Interviewer: The target is Ser-tRNA deacylase from the TACK group; the sequence may be only one domain of it.
Target sequence: MPTDPIYLRDAYARRFEAVVTASGDDYVVLDRTAFYPGGGGQPPDSGALEFGGRRVDVVEASKMGEDVAHRLQGEVPPPGTAVVGELDWGRRYAHMRLHTAIHLLDALLLRRNVGGEITGGQIYDDRARVDFDWPEFSREALDGLVEEANSEIRRGRRVLVKYLSREEAMAIPNLARTAPGRELLARLSTVRVVEIEGLDVQMDGGTHVADIGEIGTIRPTRVENKGRRNKRVEFILE
Starting binder sequence: MFDEEDLFDFNLDGLSEEDRELLEFLLRFYGSMNPENRERFREFIRSKLESPNGFDSLRRILSDDHSEDLQSFLI

Co-folded model of the target and the binder:
């Protein structure tokens, strides 16, 4: 049976019970997991598994076919072992805050209707990097976007995960924000979306905070001109 | 298009039109990713192909039961 991906349904599940379904030299597969296996620029989770009064580190999770593999540093329990998994929550929550911050910036950029878009991104433990194709990019325009985002954060908005049929998803303009996303949207029959209430609906497969107020304050730390259609911005959350 | 050997390691002869179109989509999707996601996606695809019914597993990648898998590789 495939690993049940708790992280898609409940991003705040940070401690969970599971059973080992397969074991390799330095990893286990679980019947269910809250460990995010990486993707969309969001790193995989780390943490620990507890079993038989012992605790071993999970260095990272990864997708393995229909399963999620959990790479261990220490004893590898055999199939059938009951375990308790625990995320490195500080790290996961930082990833969630940064991921939702990227969505908020993307939403506000789209609303400005200036022909700008986010073309790539990467989340780190302590910062994020976003690549912009933004025709009239300037430091002043960026600072305006960030101030608008920080104003929305102070106001707060719920962040909701929903599942749409293909028909429902195709009726929402701009649900897919990138070319690969648009190709995928045309082929999926069920689409997971993340909504920033009253502001944005995007297709997405990662983890997010439940309210944008949890993001904190977005502060740009580096701007790099990679070309007319490629501006790279790093930011932190304070 | 990027090098097929980065993603697929098998003979493509005898594939149906639908299977070929699926593989072409997966190659475009792979080519659009950042390097870190490309590595994760390559591992993901390889694990599906190495199963006993590998190509059938790959055909199901767009089904309702697996719809979130590919979304996890979007920005």
């Amino acid at each position: 049976m495939p690993t049940d991906p708790i992280y898609l349904r409940d991003a705040y599940a940070r401690r969970f019970e599971a059973v080992v379904t397969a074991s390799g030299d330095d990893y286990v597969v679980l019947d269910r997991t809250a460990f995010y296996p990486g993707g969309g620029g969001q790193p995989p989770d780390s943490g620990a598994l507890e079993f038989g009064g012992r605790r071993v580190d999970v260095v990272e999770a990864s997708k393995m076919g229909e399963d999620v593999a959990h790479r261990l540093q220490g004893e590898v329990p055999p199939p059938g072992t009951a375990v308790v998994g625990e995320l490195d929550w500080g790290r996961r929550y930082a990833h969630m805050r940064l991921h939702t911050a990227i969505h908020l910036l993307d939403a506000l950029l789209l609303r400005r209707n200036v022909g700008g878009e986010i073309t790539g991104g990467q989340i780190y433990d302590d910062r994020a990097r976003v690549d912009f194709d933004w025709p009239e990019f300037s430091r002043e325009a960026l600072d305006g976007l960030v101030e608008e985002a920080n104003s929305e954060i102070r106001r707060g908005r719920r962040v909701l995960v929903k599942y749409l049929s293909r028909e429902e998803a195709m009726a929402i303009p701009n649900l897919a924000r990138t070319a690969p996303g648009r190709e995928l949207l045309a082929r999926l029959s069920t689409v997971r979306v993340v909504e920033i209430e009253g502001l944005d609906v995007q297709m997405d497969g990662g983890t997010h905070v439940a309210d944008i107020g949890e993001i904190g304050t977005i502060r740009p730390t580096r701007v790099e001109n990679k070309g007319r259609r490629n501006k790279r911005v790093e930011f932190i959350l304070e | 298009m990027f090098d097929e050997e980065d993603l697929f390691d098998f003979n493509l002869d005898g594939l149906s039109e639908e299977d070929r179109e699926l593989l072409e989509f997966l190659l475009r999707f792979y080519g659009s990713m950042n390097p870190e996601n490309r590595e994760r996606f390559r591992e993901f695809i390889r694990s599906k192909l190495e199963s006993p019914n590998g190509f059938d597993s790959l055909r199901r990648i767009l089904s309702d039961d697996h719809s979130e898998d590919l979304q996890s590789f979007l920005i």
The structures here, and the verdicts on each swap, are computed: a structure prediction model's interface score sets every label, and no assay stands behind any of them. The first trial is K48Y. What does that position do beforehand?

Designer: K48 is on the binder's helix 2, and its side chain only skims the target's G65 and E66. With the swap, predicted binding is stronger, so Y48 is carried forward. The tyrosine now rests firmly against both G65 and E66. A likely reason is that a broad aromatic ring covers more of this surface than a slim lysine chain does. Elsewhere, the binder's S72 also comes up against the target's G205.

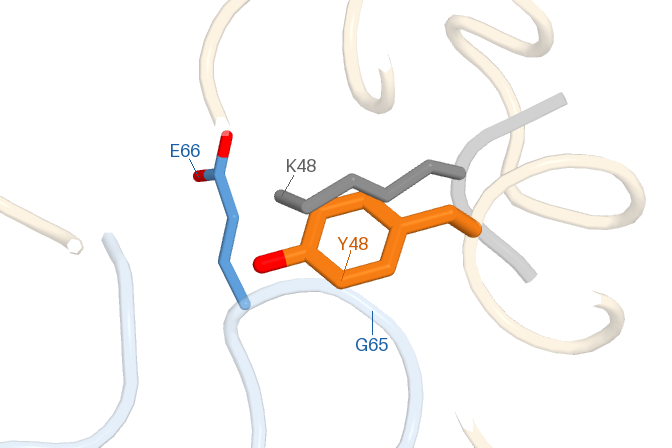
K48Y in close-up, with the old side chain in gray, the new one in orange and the target's G65 and E66 in blue. Only one of the repeated predictions is pictured each time, with dashes for its possible hydrogen bonds; the text counts only contacts that most of the models share.

Interviewer: The next trial is one residue back, S47A. What does the serine hold?

Designer: S47 sits against the target's M64, and its side chain hydrogen-bonds to the backbone of G65. The swap leaves predicted affinity about where it was, so S47 stays. A47 still touches M64 but has no hydroxyl to make the bond to G65. The binder's N34 also loses a bond to the backbone of G121, while Q71 and S72 gain bonds to the backbones of D204 and G205. Those gains may offset the losses.

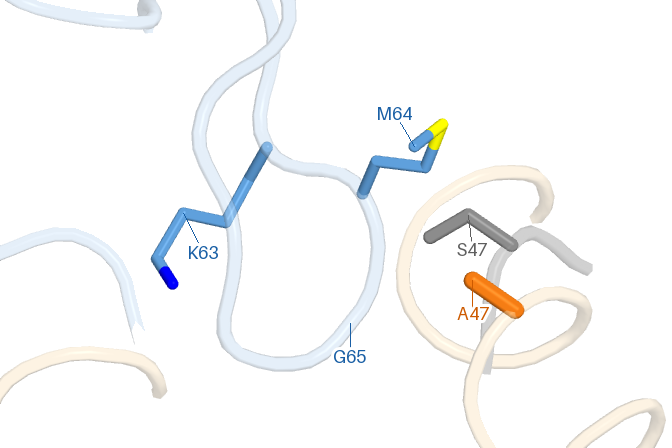
S47A in close-up, with the target's K63, M64 and G65.

Interviewer: Now S72A, on helix 4. What is the serine's role?

Designer: S72 pairs backbone to backbone with the target's G40 and lies against G205. The predicted effect is neutral, and the serine is kept. A72 makes the same two contacts. That fits a position where the backbone does the bonding, since a change of side chain need not disturb it.

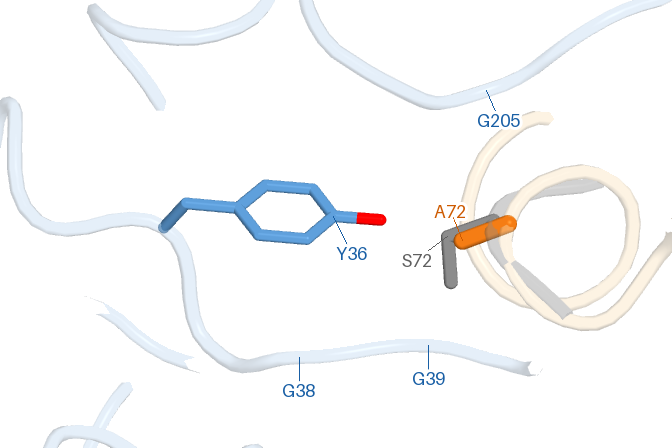
S72A in close-up, with the target's Y36, G38, G39 and G205.

Interviewer: D64G comes next, in the loop just before helix 4. What does the aspartate touch?

Designer: D64 hydrogen-bonds to the target's S189 and T190. Taking it away makes no real difference to the ranking, and the best design so far keeps D64. G64 has no side chain to bond with and merely brushes S189. The binder's H66 also lets go of E66, while R40 picks up a bond to the backbone of G39. The contacts don't fully explain why so much loss costs so little, but the bonds from D64 don't look essential in the model.

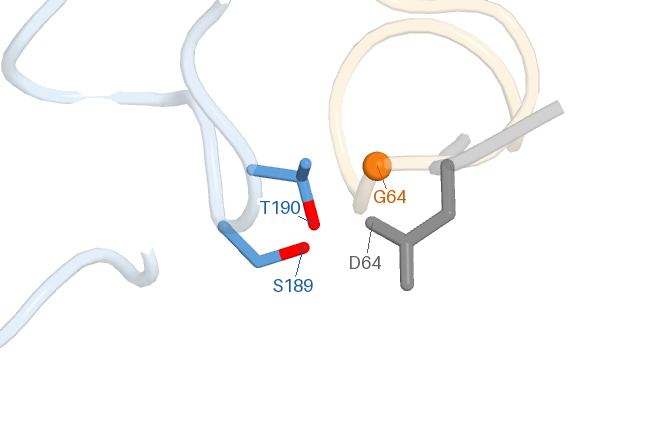
D64G in close-up, with the target's S189 and T190.

Interviewer: Then N37H, on helix 2. What is there before the swap?

Designer: N37 touches the target's G40 and hydrogen-bonds to Q122. With histidine there, the design ranks better, and H37 joins Y48 in the best design so far. H37 keeps both of those contacts and adds a side-chain bond to the backbone of G40. Histidine is larger than asparagine and still polar, which probably lets it serve both partners. Contacts shift elsewhere too: R40 now bonds to the backbone of G39, while N34 and H66 lose their bonds to G121 and E66. The gain may therefore not be the histidine's alone.

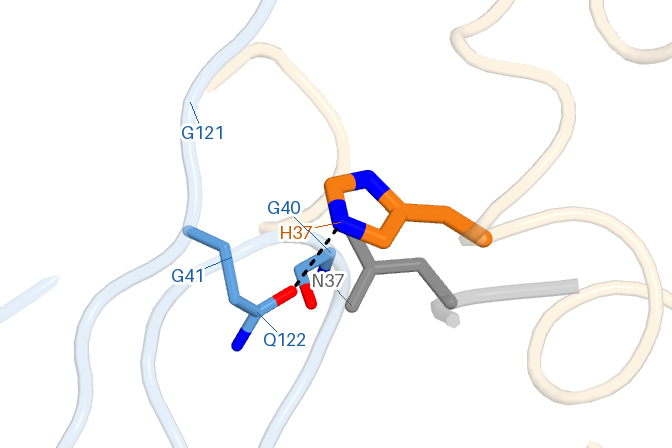
N37H in close-up, with the target's G40, G41, G121 and Q122.

Interviewer: E68P puts a proline near the start of helix 4. What does the glutamate touch?

Designer: E68 lies against the target's L8, Y163 and R192. Predicted binding holds level, so E68 remains for now. P68 keeps L8 and R192 but loses Y163. Proline gives up the glutamate's negative charge beside R192, yet it still offers a compact nonpolar surface, which may be why little changes.

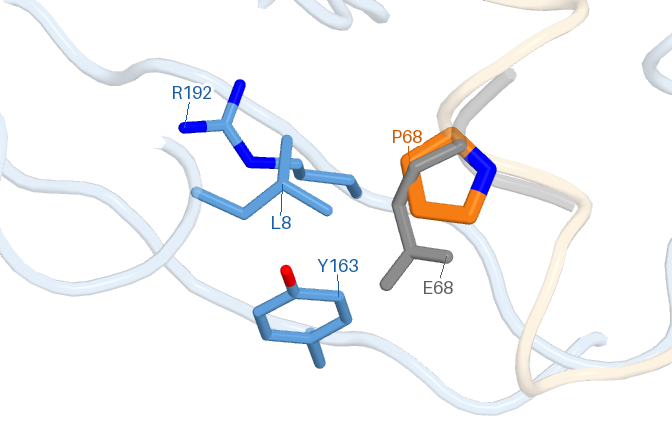
E68P in close-up, with the target's L8, Y163 and R192.

Interviewer: The following trial makes two swaps at once, F44M and E68P. What does each old residue do?

Designer: F44, on helix 2, rests on the target's K63. E68 has the contacts just described, with L8, Y163 and R192. Together the swaps have a positive predicted effect, and both are carried forward. M44 stays on K63, and P68 again keeps L8 and R192 without Y163. Around them, H66 bonds to E66, and Q71 and S72 settle against D204 and G205. Since E68P alone is neutral, F44M may bring the gain, perhaps because a flexible methionine fits along the lysine chain. But F44M is never tried alone, so the pair may matter as a pair.

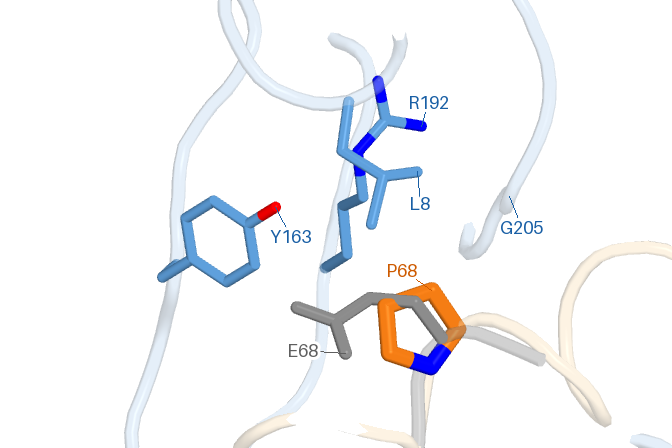
E68P in close-up, from the trial that pairs it with F44M, with the target's L8, Y163, R192 and G205.

Interviewer: Back to position 47, this time with S47I. Is the serine still doing the same job?

Designer: Yes, it touches M64 and bonds to the backbone of G65. With isoleucine, predicted affinity decreases, and S47 stays. I47 keeps M64 but loses the bond to G65. That loss alone is a poor explanation, because S47A loses the same bond, on an earlier background, without a penalty. Isoleucine's extra bulk is the likelier cause: the neighboring M44 loses K63, and Y48 loses E66. A new salt bridge from the binder's E36 to R232 doesn't make up for it.

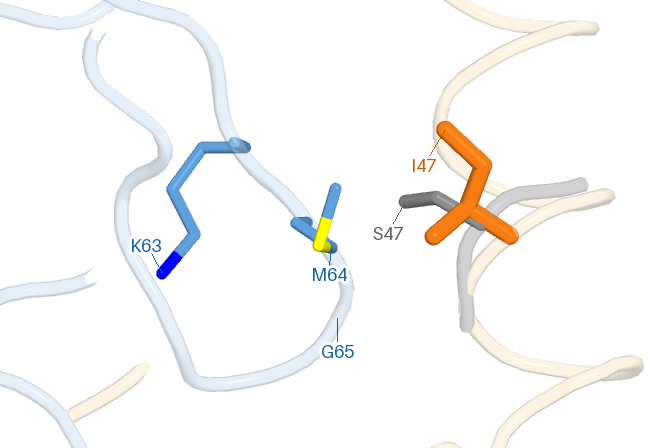
S47I in close-up, with the target's K63, M64 and G65.

Interviewer: E21D is a subtle one, on helix 1. What does the glutamate reach?

Designer: Very little: E21 comes only marginally near the target's R187. The swap has no clear predicted effect, and E21 is kept. D21 does form a salt bridge with R187, as opposite charges can. The contacts don't show why that adds nothing to the ranking.

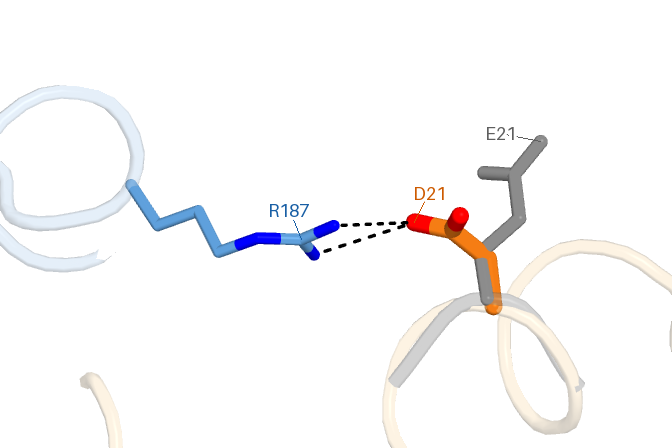
E21D in close-up, with the target's R187.

Interviewer: Q71M is on helix 4. What would the glutamine be giving up?

Designer: Q71 touches the target's L188, R192, M203 and D204, and its side chain bonds to the backbone of R192. The swap ranks on a par with the best design so far, so Q71 stays. M71 loses that bond and L188, gains V191, and keeps the other three. Greasy contact seems to stand in for the polar bond here. Nearby, Y48 and L62 gain contacts with K63 and L188, while D64 and H66 lose their bonds to S189 and E66.

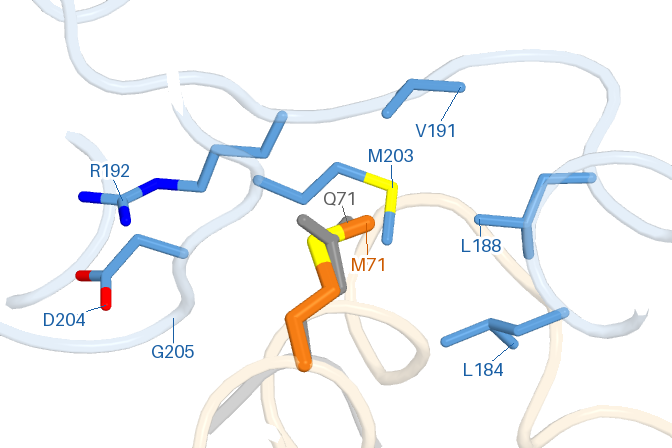
Q71M in close-up, with the target's L184, L188, V191, R192, M203, D204 and G205.

Interviewer: Next, Q71M returns together with S51E. What does S51 contribute?

Designer: S51, in the loop after helix 2, has no steady contact with the target; Q71 has the contacts just listed. The pair leaves predicted binding essentially unchanged, and neither swap is kept. M71 makes the same exchange as before. E51 ends up close to the target's D67, a pairing of like charges that offers no obvious benefit.

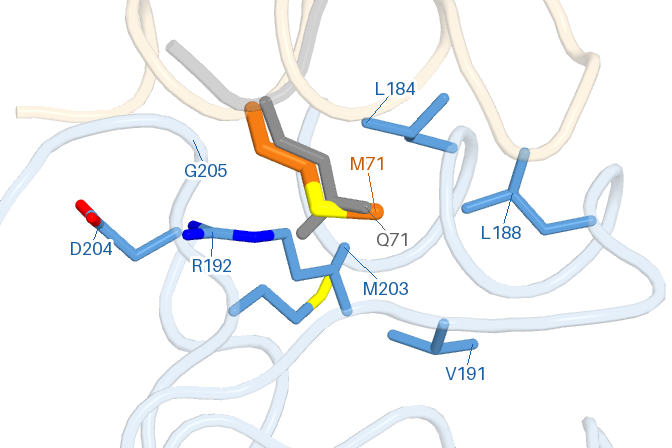
Q71M in close-up, from the trial that pairs it with S51E, with the target's L184, L188, V191, R192, M203, D204 and G205.

Interviewer: F10V is in a loop near the start of the chain. Does the phenylalanine meet the target?

Designer: Not steadily. The ranking barely moves, and F10 is retained. V10 has no steady contact either, so the swap changes nothing that the target can feel directly.

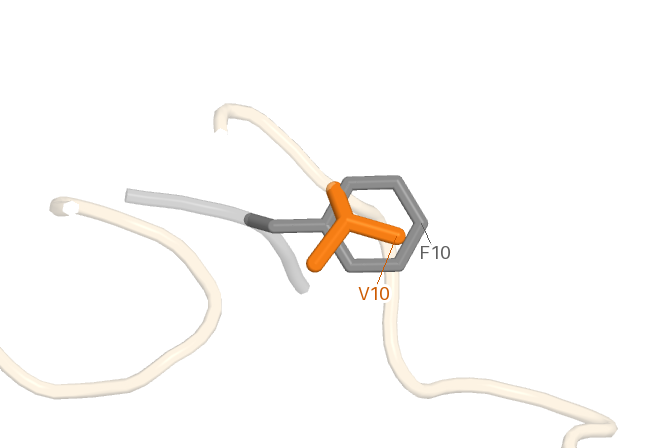
F10V in close-up, where no target residue is close enough to be drawn.

Interviewer: Now S63T, again alongside Q71M. What does S63 do?

Designer: S63 is in the loop before helix 4 and has no steady target contact, while Q71 has its usual set. Predicted affinity stays flat, and both original residues remain. T63 doesn't reach the target either, and M71 again trades the bond to R192's backbone for contact with V191. Adding one methyl group away from the target gives little reason to expect a change.

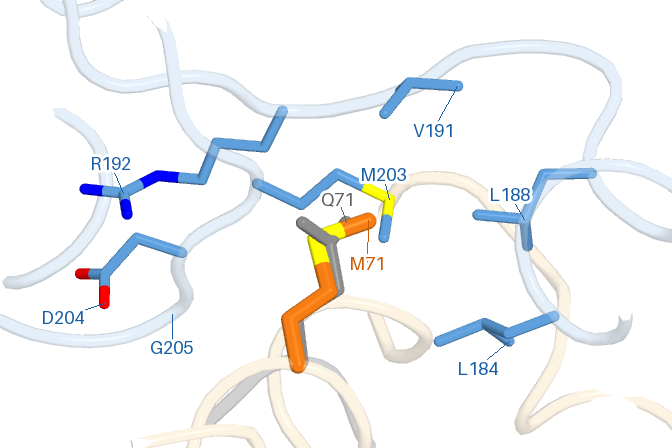
Q71M in close-up, from the trial that pairs it with S63T, with the target's L184, L188, V191, R192, M203, D204 and G205.

Interviewer: L62V is on helix 3. What does the leucine touch?

Designer: L62 rests on the target's R187. The two versions rank alike, and L62 stays. V62 keeps R187 and also meets L188. Both side chains are nonpolar and similar in size, so they are probably interchangeable here.

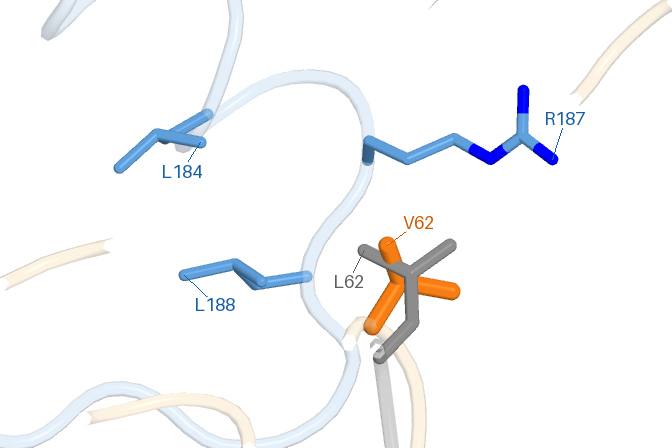
L62V in close-up, with the target's L184, R187 and L188.

Interviewer: And F2P, right at the start of the chain?

Designer: F2 has no steady contact with the target. The swap brings no meaningful predicted change, and F2 is kept. P2 makes no steady contact either, which fits the flat result.

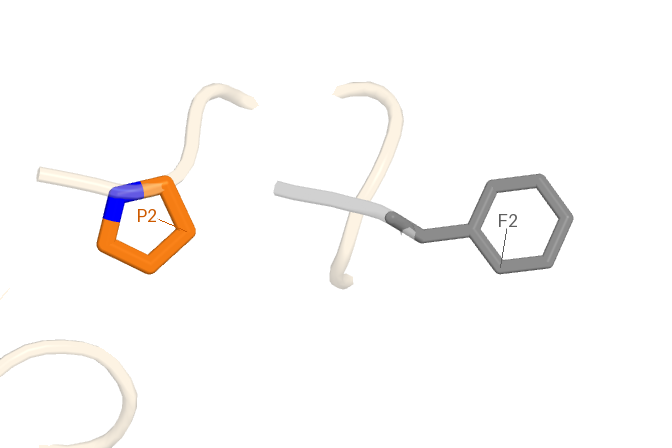
F2P in close-up, with the old binder laid onto the new pose; no target residue is close enough to be drawn.

Interviewer: So which design comes out on top, and how far has it moved?

Designer: It is the one with K48Y, N37H, F44M and E68P. It ranks far better than the starting design, and its interface is predicted with confidence.
Final binder sequence: MFDEEDLFDFNLDGLSEEDRELLEFLLRFYGSMNPEHRERFREMIRSYLESPNGFDSLRRILSDDHSPDLQSFLI

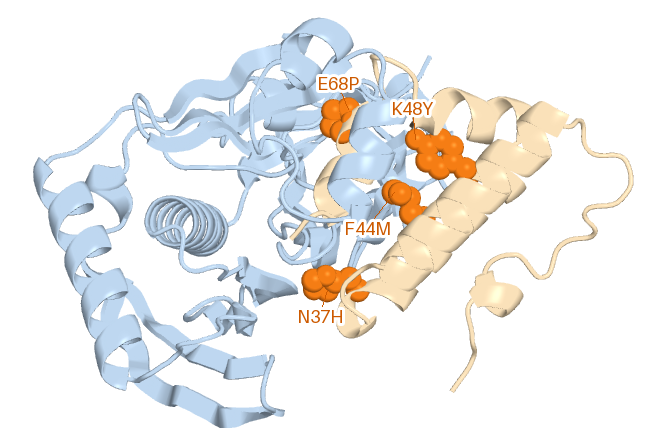
The whole final complex, with the target in pale blue, the binder in pale orange and the side chains that differ from the start as orange spheres.

Interviewer: What does this target want from a binder?

Designer: The predictions favor a helix 2 fitted closely to the target. Position 48 gains from a broad aromatic against G65 and E66, and position 37 from a polar side chain that can reach both G40 and Q122. Position 44 takes a nonpolar side chain over K63; methionine there looks promising, though it is tested only alongside P68. Position 47 should stay small: serine and alanine rank alike, while isoleucine ranks worse.

On helix 4, position 68 accepts proline against L8 and R192, and position 71 accepts either glutamine or methionine. Position 72 bonds to G40 through its backbone, so serine and alanine both serve. On helix 3, position 62 wants a nonpolar side chain, leucine or valine, against R187.

Charge matching looks sensible too. In the final model, the binder's R28 pairs with E183, R60 with E66, D69 with K63 and E36 with R129. No trial tests those four, so they are features to preserve rather than proven needs. An added salt bridge is no guarantee either, as E21D shows. What to avoid is bulk at position 47, and expecting much from swaps at positions 2, 10, 51 or 63, which have no steady contact with the target.